Swapping residues in a nanobody against Rpn1302

The target is the Pru domain of Rpn1302, a Schizosaccharomyces pombe homolog of the proteasomal ubiquitin receptor ADRM1.

Target sequence: RGKYGLVSVKAGKLQRKPGTNILQADHRKGVIYMQMASDELLHFYWKERARVSREVEDDYIIFPEEAEFIKIDECTTGRVYALKFKSSSQIHFYWMQEYSDEKDKETASLINQLIADP

Starting nanobody, numbered sequentially rather than by an antibody scheme: AVQLQASGGGFVQPGGSLRLSCAASGFTFEVYIDGWFRQAPGKEREFVSYINVESGRTYYADSVKGRFTISRDNSKNTVYLQMNSLRAEDTATYYCAKVYYIESGGSSRTKIYWGQGTQVTVSS

Structure prediction before any mutation:
Amino acid sequence: RGKYGLVSVKAGKLQRKPGTNILQADHRKGVIYMQMASDELLHFYWKERARVSREVEDDYIIFPEEAEFIKIDECTTGRVYALKFKSSSQIHFYWMQEYSDEKDKETASLINQLIADP
Amino acid sequence: AVQLQASGGGFVQPGGSLRLSCAASGFTFEVYIDGWFRQAPGKEREFVSYINVESGRTYYADSVKGRFTISRDNSKNTVYLQMNSLRAEDTATYYCAKVYYIESGGSSRTKIYWGQGTQVTVSS
């Protein structure tokens, strides 16, 4: 929202267990948000919601059409999405933490619209 | 030391052409995107073009599409911007940039290394 720029959604991170296809949740309560920063580029941020500092933990600059935010249907136990980069092997997994999943698809669509034409 | 230097700017008449070069040395990080940006006096820096280092995929700002071509010579670690059909509004300082990814201490970031700029002036 106004605090978090163009889009924001409560979400935690998941980490791939080394040598497997198993994703392990980071149990912290977090937020994804996106802004056009002072460098005039689109940034995709993640930070823990409980931290009072504005310092983000993750900060990805996304060039137009360079990434997708996609639902991971194989993860049936959660609301798992990935930020997948087209130009590298970078992939970052998130699980949605909003009270209801009713807006998850709309949020993902907005994220992808911003990536396509920021 | 990391070095990123744009060159090839100059004065040219409208309708003319220039080719910019950006040579890089000293990078130890995996660079995956080379970009060109420009900044005209009194304006914000704006995106011009990028090329994916591995796949060669390119993207152009609408204002330059069809007139500018980005390319890369991997053997020389050099990126180019061929600028054709130049207009007065293309007058700016042009900067090359390299985009890389860093993961450290549980946090991860995309970083951009900005090169020194080269002046392009389009005037009759």

All structures and outcomes here are computed predictions, with no binding measurements behind them.

Step 1. What does Arg57Phe do in the binder's CDR2 loop?

Result: The design is predicted to bind better and becomes the running best. Arginine forms a salt bridge with target Glu65, whereas phenylalanine rests against Glu65 and Lys86. A neutral ring may suit these oppositely charged neighbours better.

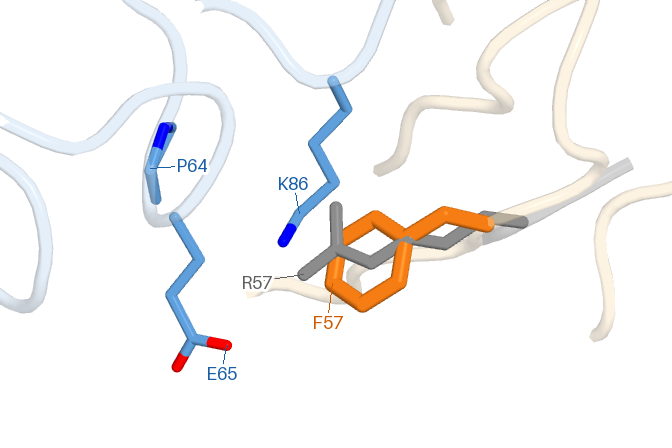
Arg57Phe near target Pro64, Glu65 and Lys86, with the old side chain gray, the new one orange and target residues blue. Here and below, any dashes link polar atoms that lie close in one sampled model; the text counts only contacts that most of the models share.

Step 2. How does Ser107Lys + Arg109Asn fare in CDR3?

Result: The pair is predicted to be neutral and is dropped. Lysine adds a salt bridge to target Glu55, while asparagine gives up the one to Asp59. The changes may cancel, or neither may matter much.

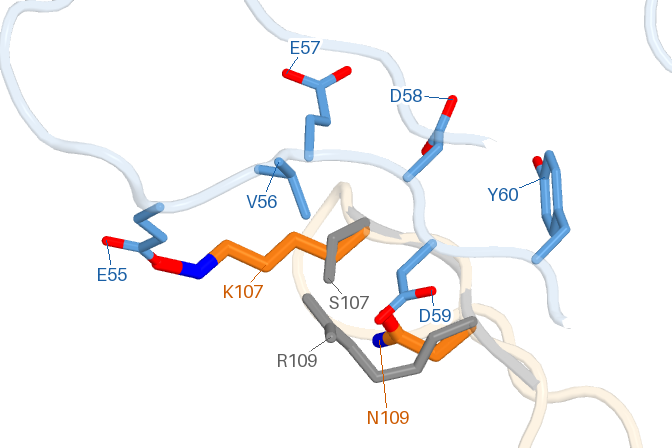
Ser107Lys + Arg109Asn beside target Glu55 through Tyr60.

Step 3. What about Ser107His alone?

Result: Predicted binding is about the same, so serine stays. Histidine lies against target Glu57 as serine does, and its ring finds no new partner.

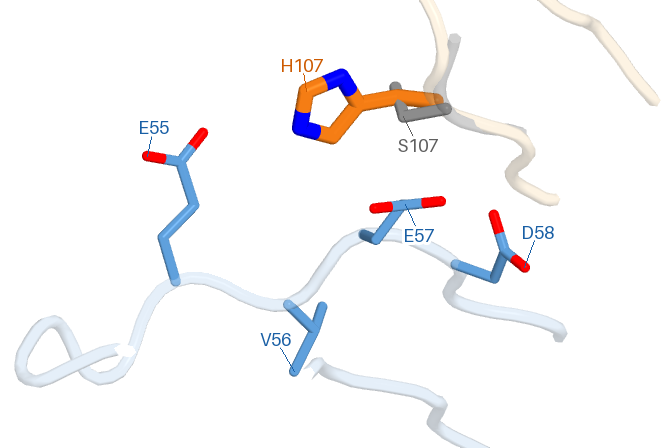
Ser107His beside target Glu55 through Asp58.

Step 4. What follows from Ser108Arg + Arg109Tyr in CDR3?

Result: The design is expected to bind about equally well and is set aside. Binder position 108 loses its side-chain hydrogen bonds to target Asp58 and Tyr60, and position 109 its salt bridge to Asp59. Backbone pairing with this target strand survives, which may explain the tolerance.

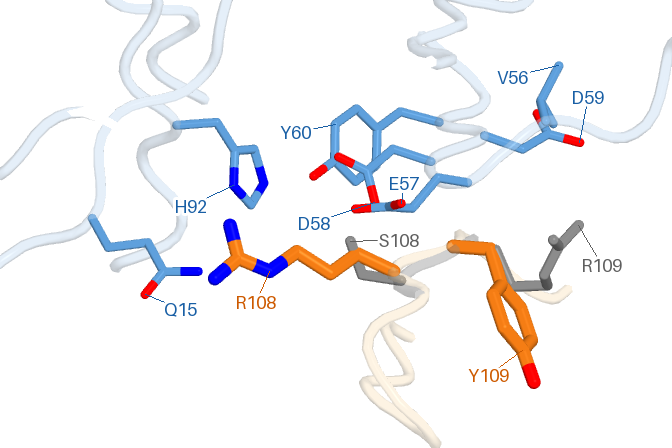
Ser108Arg + Arg109Tyr with target Glu57, Asp58, Asp59 and Tyr60.

Step 5. How does Phe57Tyr + Tyr59His play out in CDR2?

Result: This is expected to be a weaker binder and is rejected. Binder Tyr57 only grazes target Glu65 and misses Lys86, while binder His59 still meets target Pro64 and Glu65. Farther away, binder Arg109 loses its salt bridge. Neither swap can be blamed separately.

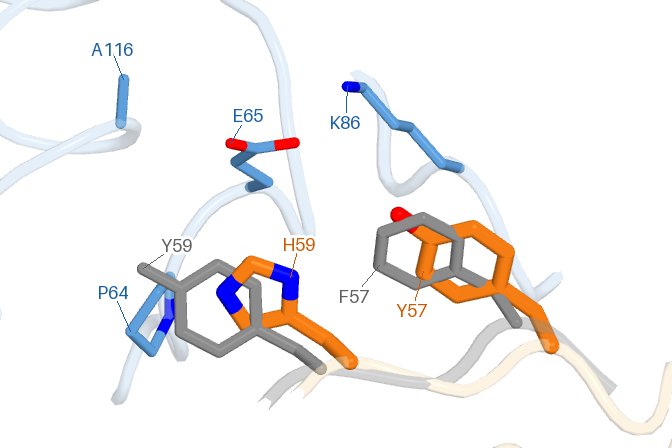
Phe57Tyr + Tyr59His with target Pro64, Glu65 and Lys86.

Step 6. What is the effect of Ser107Arg?

Result: The swap is predicted to be neutral and is not kept. Arginine forms a salt bridge with target Glu55, but the bridge from binder Arg109 to target Asp59 disappears. Extra positive charge here seems to bring no net gain.

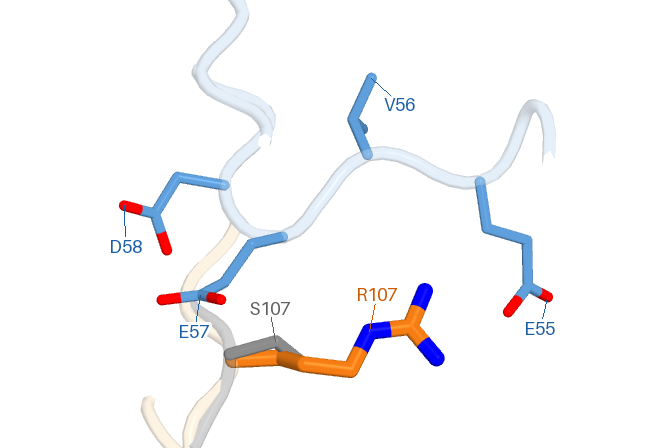
Ser107Arg beside target Glu55 through Asp58.

Step 7. What happens with Tyr50Leu in CDR2?

Result: The design is predicted to bind far worse, so tyrosine stays. Tyrosine sits against target Phe63 and Pro64, hydrogen bonding to the Pro64 backbone and to Glu66. Leucine retains only the Phe63 contact, and binder Phe37 loses touch with that ring. Tyrosine's broad face and hydroxyl probably work together here.

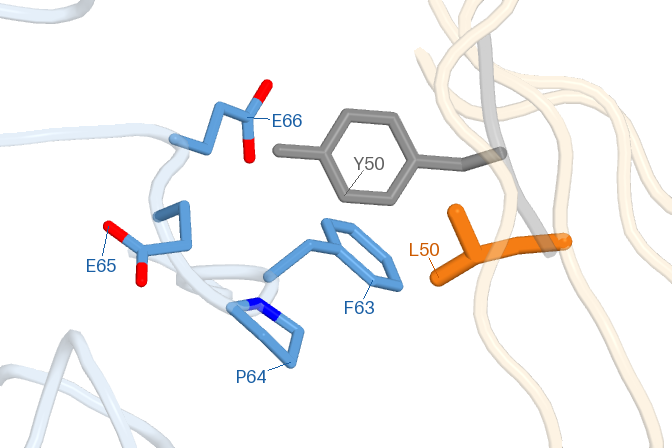
Tyr50Leu beside target Phe63 through Glu66.

Step 8. How does Asn52Ile + Arg109Tyr, spanning CDR2 and CDR3, compare?

Result: By the model, it is slightly more likely to bind, and both swaps join the running best. Binder position 52 exchanges a hydrogen bond to target Glu66 for packing against Lys86 and Ser87. Binder Tyr109 touches target Asp59 without arginine's salt bridge. The small gain cannot be assigned to either swap.

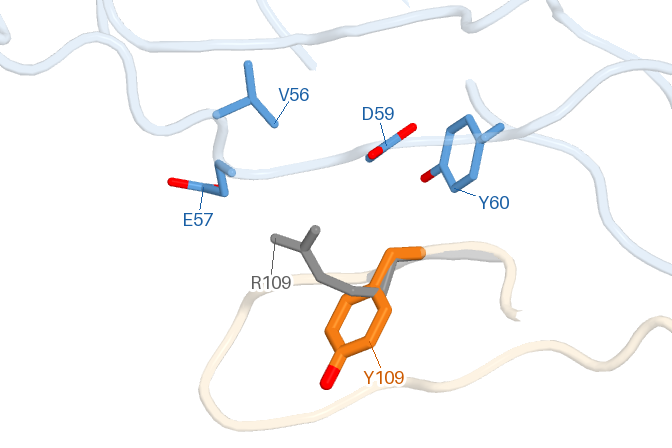
Arg109Tyr with target Val56, Glu57, Asp59 and Tyr60.

Step 9. What does Ser108Arg do by itself?

Result: The prediction is that it is probably deleterious, and serine stays. Arginine keeps the backbone pairing and gains a salt bridge to target Asp58 and contact with His92, but approaches the positive Lys13. Repulsion or crowding might offset those gains, though any cost is not apparent in the pairing of step 4.

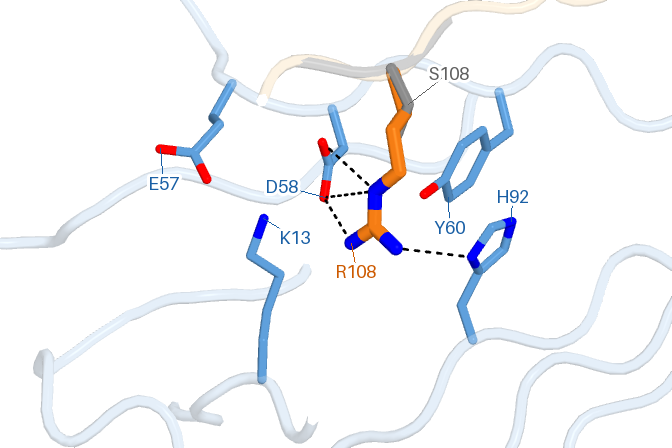
Ser108Arg with target Lys13, Asp58, Tyr60 and His92.

Step 10. What comes of Ile112Leu in CDR3?

Result: A weaker binder is expected, so the swap is discarded. Isoleucine touches target Ile61 and Phe63, while leucine reaches only Ile61. The side chains are equal in size, suggesting that branching matters on this hydrophobic patch.

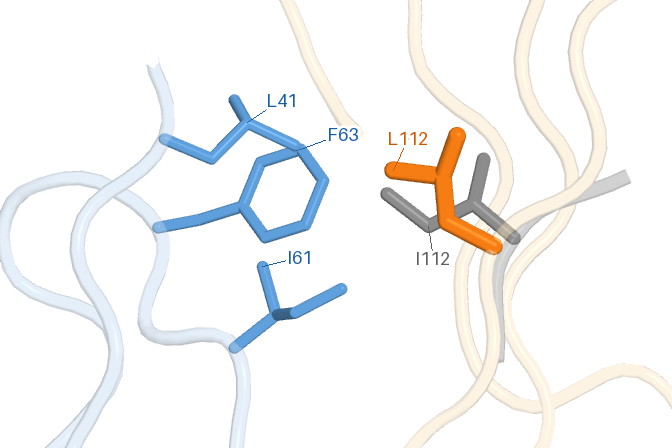
Ile112Leu with target Leu41, Ile61 and Phe63.

Step 11. How does Ser107Arg + Ser108Arg fare?

Result: The model finds binding about as likely as before, and both serines stay. The arginines form salt bridges with target Glu55 and Asp58, while binder Arg108 again approaches target Lys13. Attraction and repulsion may roughly balance.

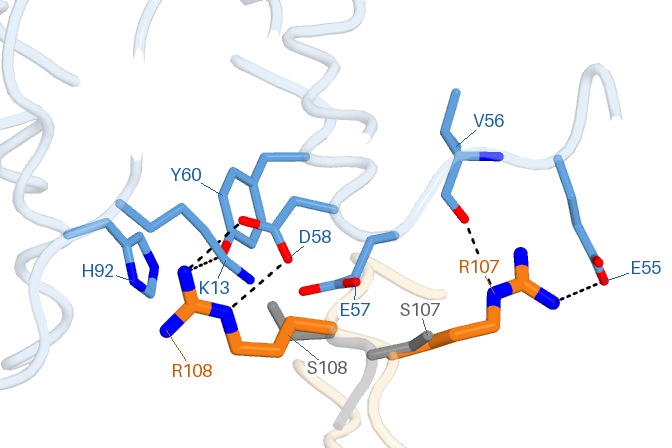
Ser107Arg + Ser108Arg with target Lys13, Glu55, Asp58 and Tyr60.

Step 12. What does Tyr101Trp do in CDR3?

Result: It is predicted to be deleterious and is dropped. Tryptophan keeps tyrosine's contacts with target Tyr60, Gln90 and His92 and adds Phe85. However, binder Tyr32, Ile33 and Ile52 all lose contact with target Ser87, so the larger ring may shift the neighbouring loops.

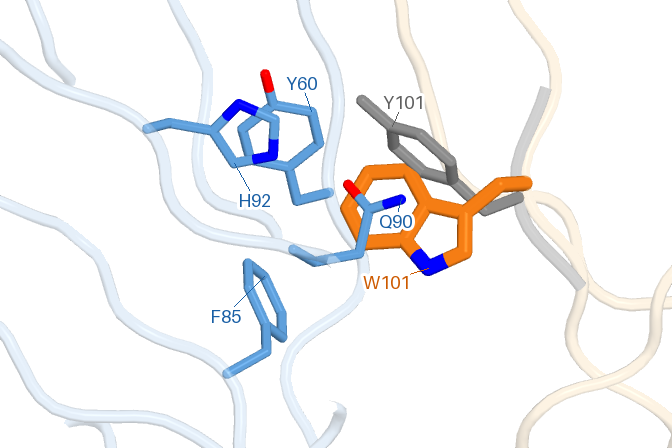
Tyr101Trp with target Tyr60, Phe85, Gln90 and His92.

Step 13. What about Ser107Tyr?

Result: Expected binding hardly changes, and the running best stands. Tyrosine trades serine's hydrogen bond to the target Glu57 backbone for one to Glu55, and lies along Glu55, Val56 and Glu57. As with the other swaps here, more bulk brings no evident benefit.

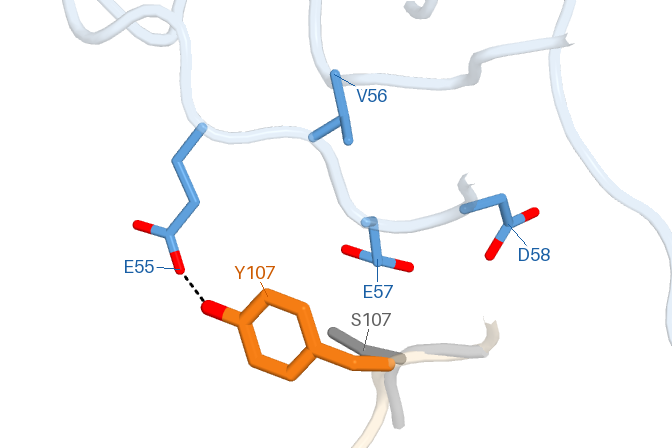
Ser107Tyr beside target Glu55 through Asp58.

Step 14. What is the effect of Tyr109Ala?

Result: The design is expected to be a stronger binder and becomes the running best. Tyrosine leans on target Asp59, whereas alanine just brushes Asp59 and Tyr60, and no other contacts change. The contacts do not explain the gain.

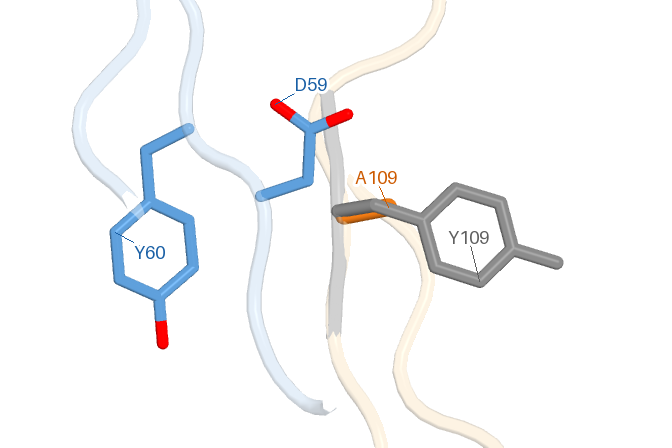
Tyr109Ala with target Asp59 and Tyr60.

Step 15. What happens with Tyr32Leu in CDR1?

Result: The swap is predicted to be neutral and is left out. Leucine keeps contact with target Ser88 but loses Ser87 and the hydrogen bond to Gln90. These may be dispensable, or offset by a new salt bridge from binder Arg45 to target Glu40.

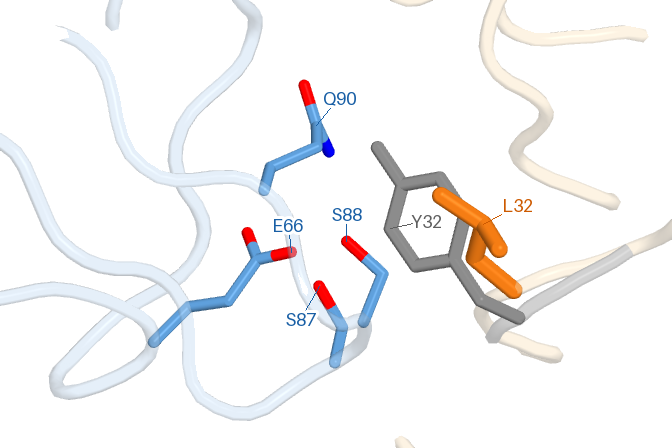
Tyr32Leu with target Glu66, Ser87, Ser88 and Gln90.

The overall best design carries Asn52Ile + Arg57Phe + Arg109Ala. It is predicted to bind far better than the starting nanobody, with a confidently modelled interface.

Final sequence: AVQLQASGGGFVQPGGSLRLSCAASGFTFEVYIDGWFRQAPGKEREFVSYIIVESGFTYYADSVKGRFTISRDNSKNTVYLQMNSLRAEDTATYYCAKVYYIESGGSSATKIYWGQGTQVTVSS

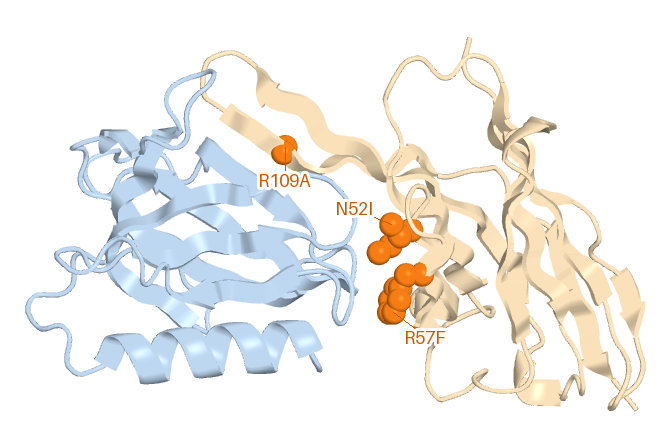
The whole final complex, with the target pale blue, the binder pale orange and side chains that differ from the start as orange spheres.

What does this target want from a binder? The predictions favor aromatic and hydrophobic side chains around target Phe63, supplied by binder Ile33, Phe37, Phe47, Tyr50 and Val99. Of these only Tyr50 is tested, and its ring with a hydroxyl is strongly preferred to leucine. Along the target strand from Glu57 to Ile61, the favored designs pair backbone to backbone through binder Ser108 and Thr110, with Tyr101 and Ile112 packing nearby.

Elsewhere on the binder, the predictions favor phenylalanine over arginine at 57, although its early contacts do not persist in the final model, and alanine over tyrosine at 109. Isoleucine at 52 has support only as part of a pair. Position 107 accepts varied side chains, and 32 tolerates leucine. The predictions argue against leucine at 50 or 112, tryptophan at 101, Phe57Tyr + Tyr59His, and probably a lone arginine swap at 108. Adding salt bridges to the target's acidic stretch brings no predicted gain.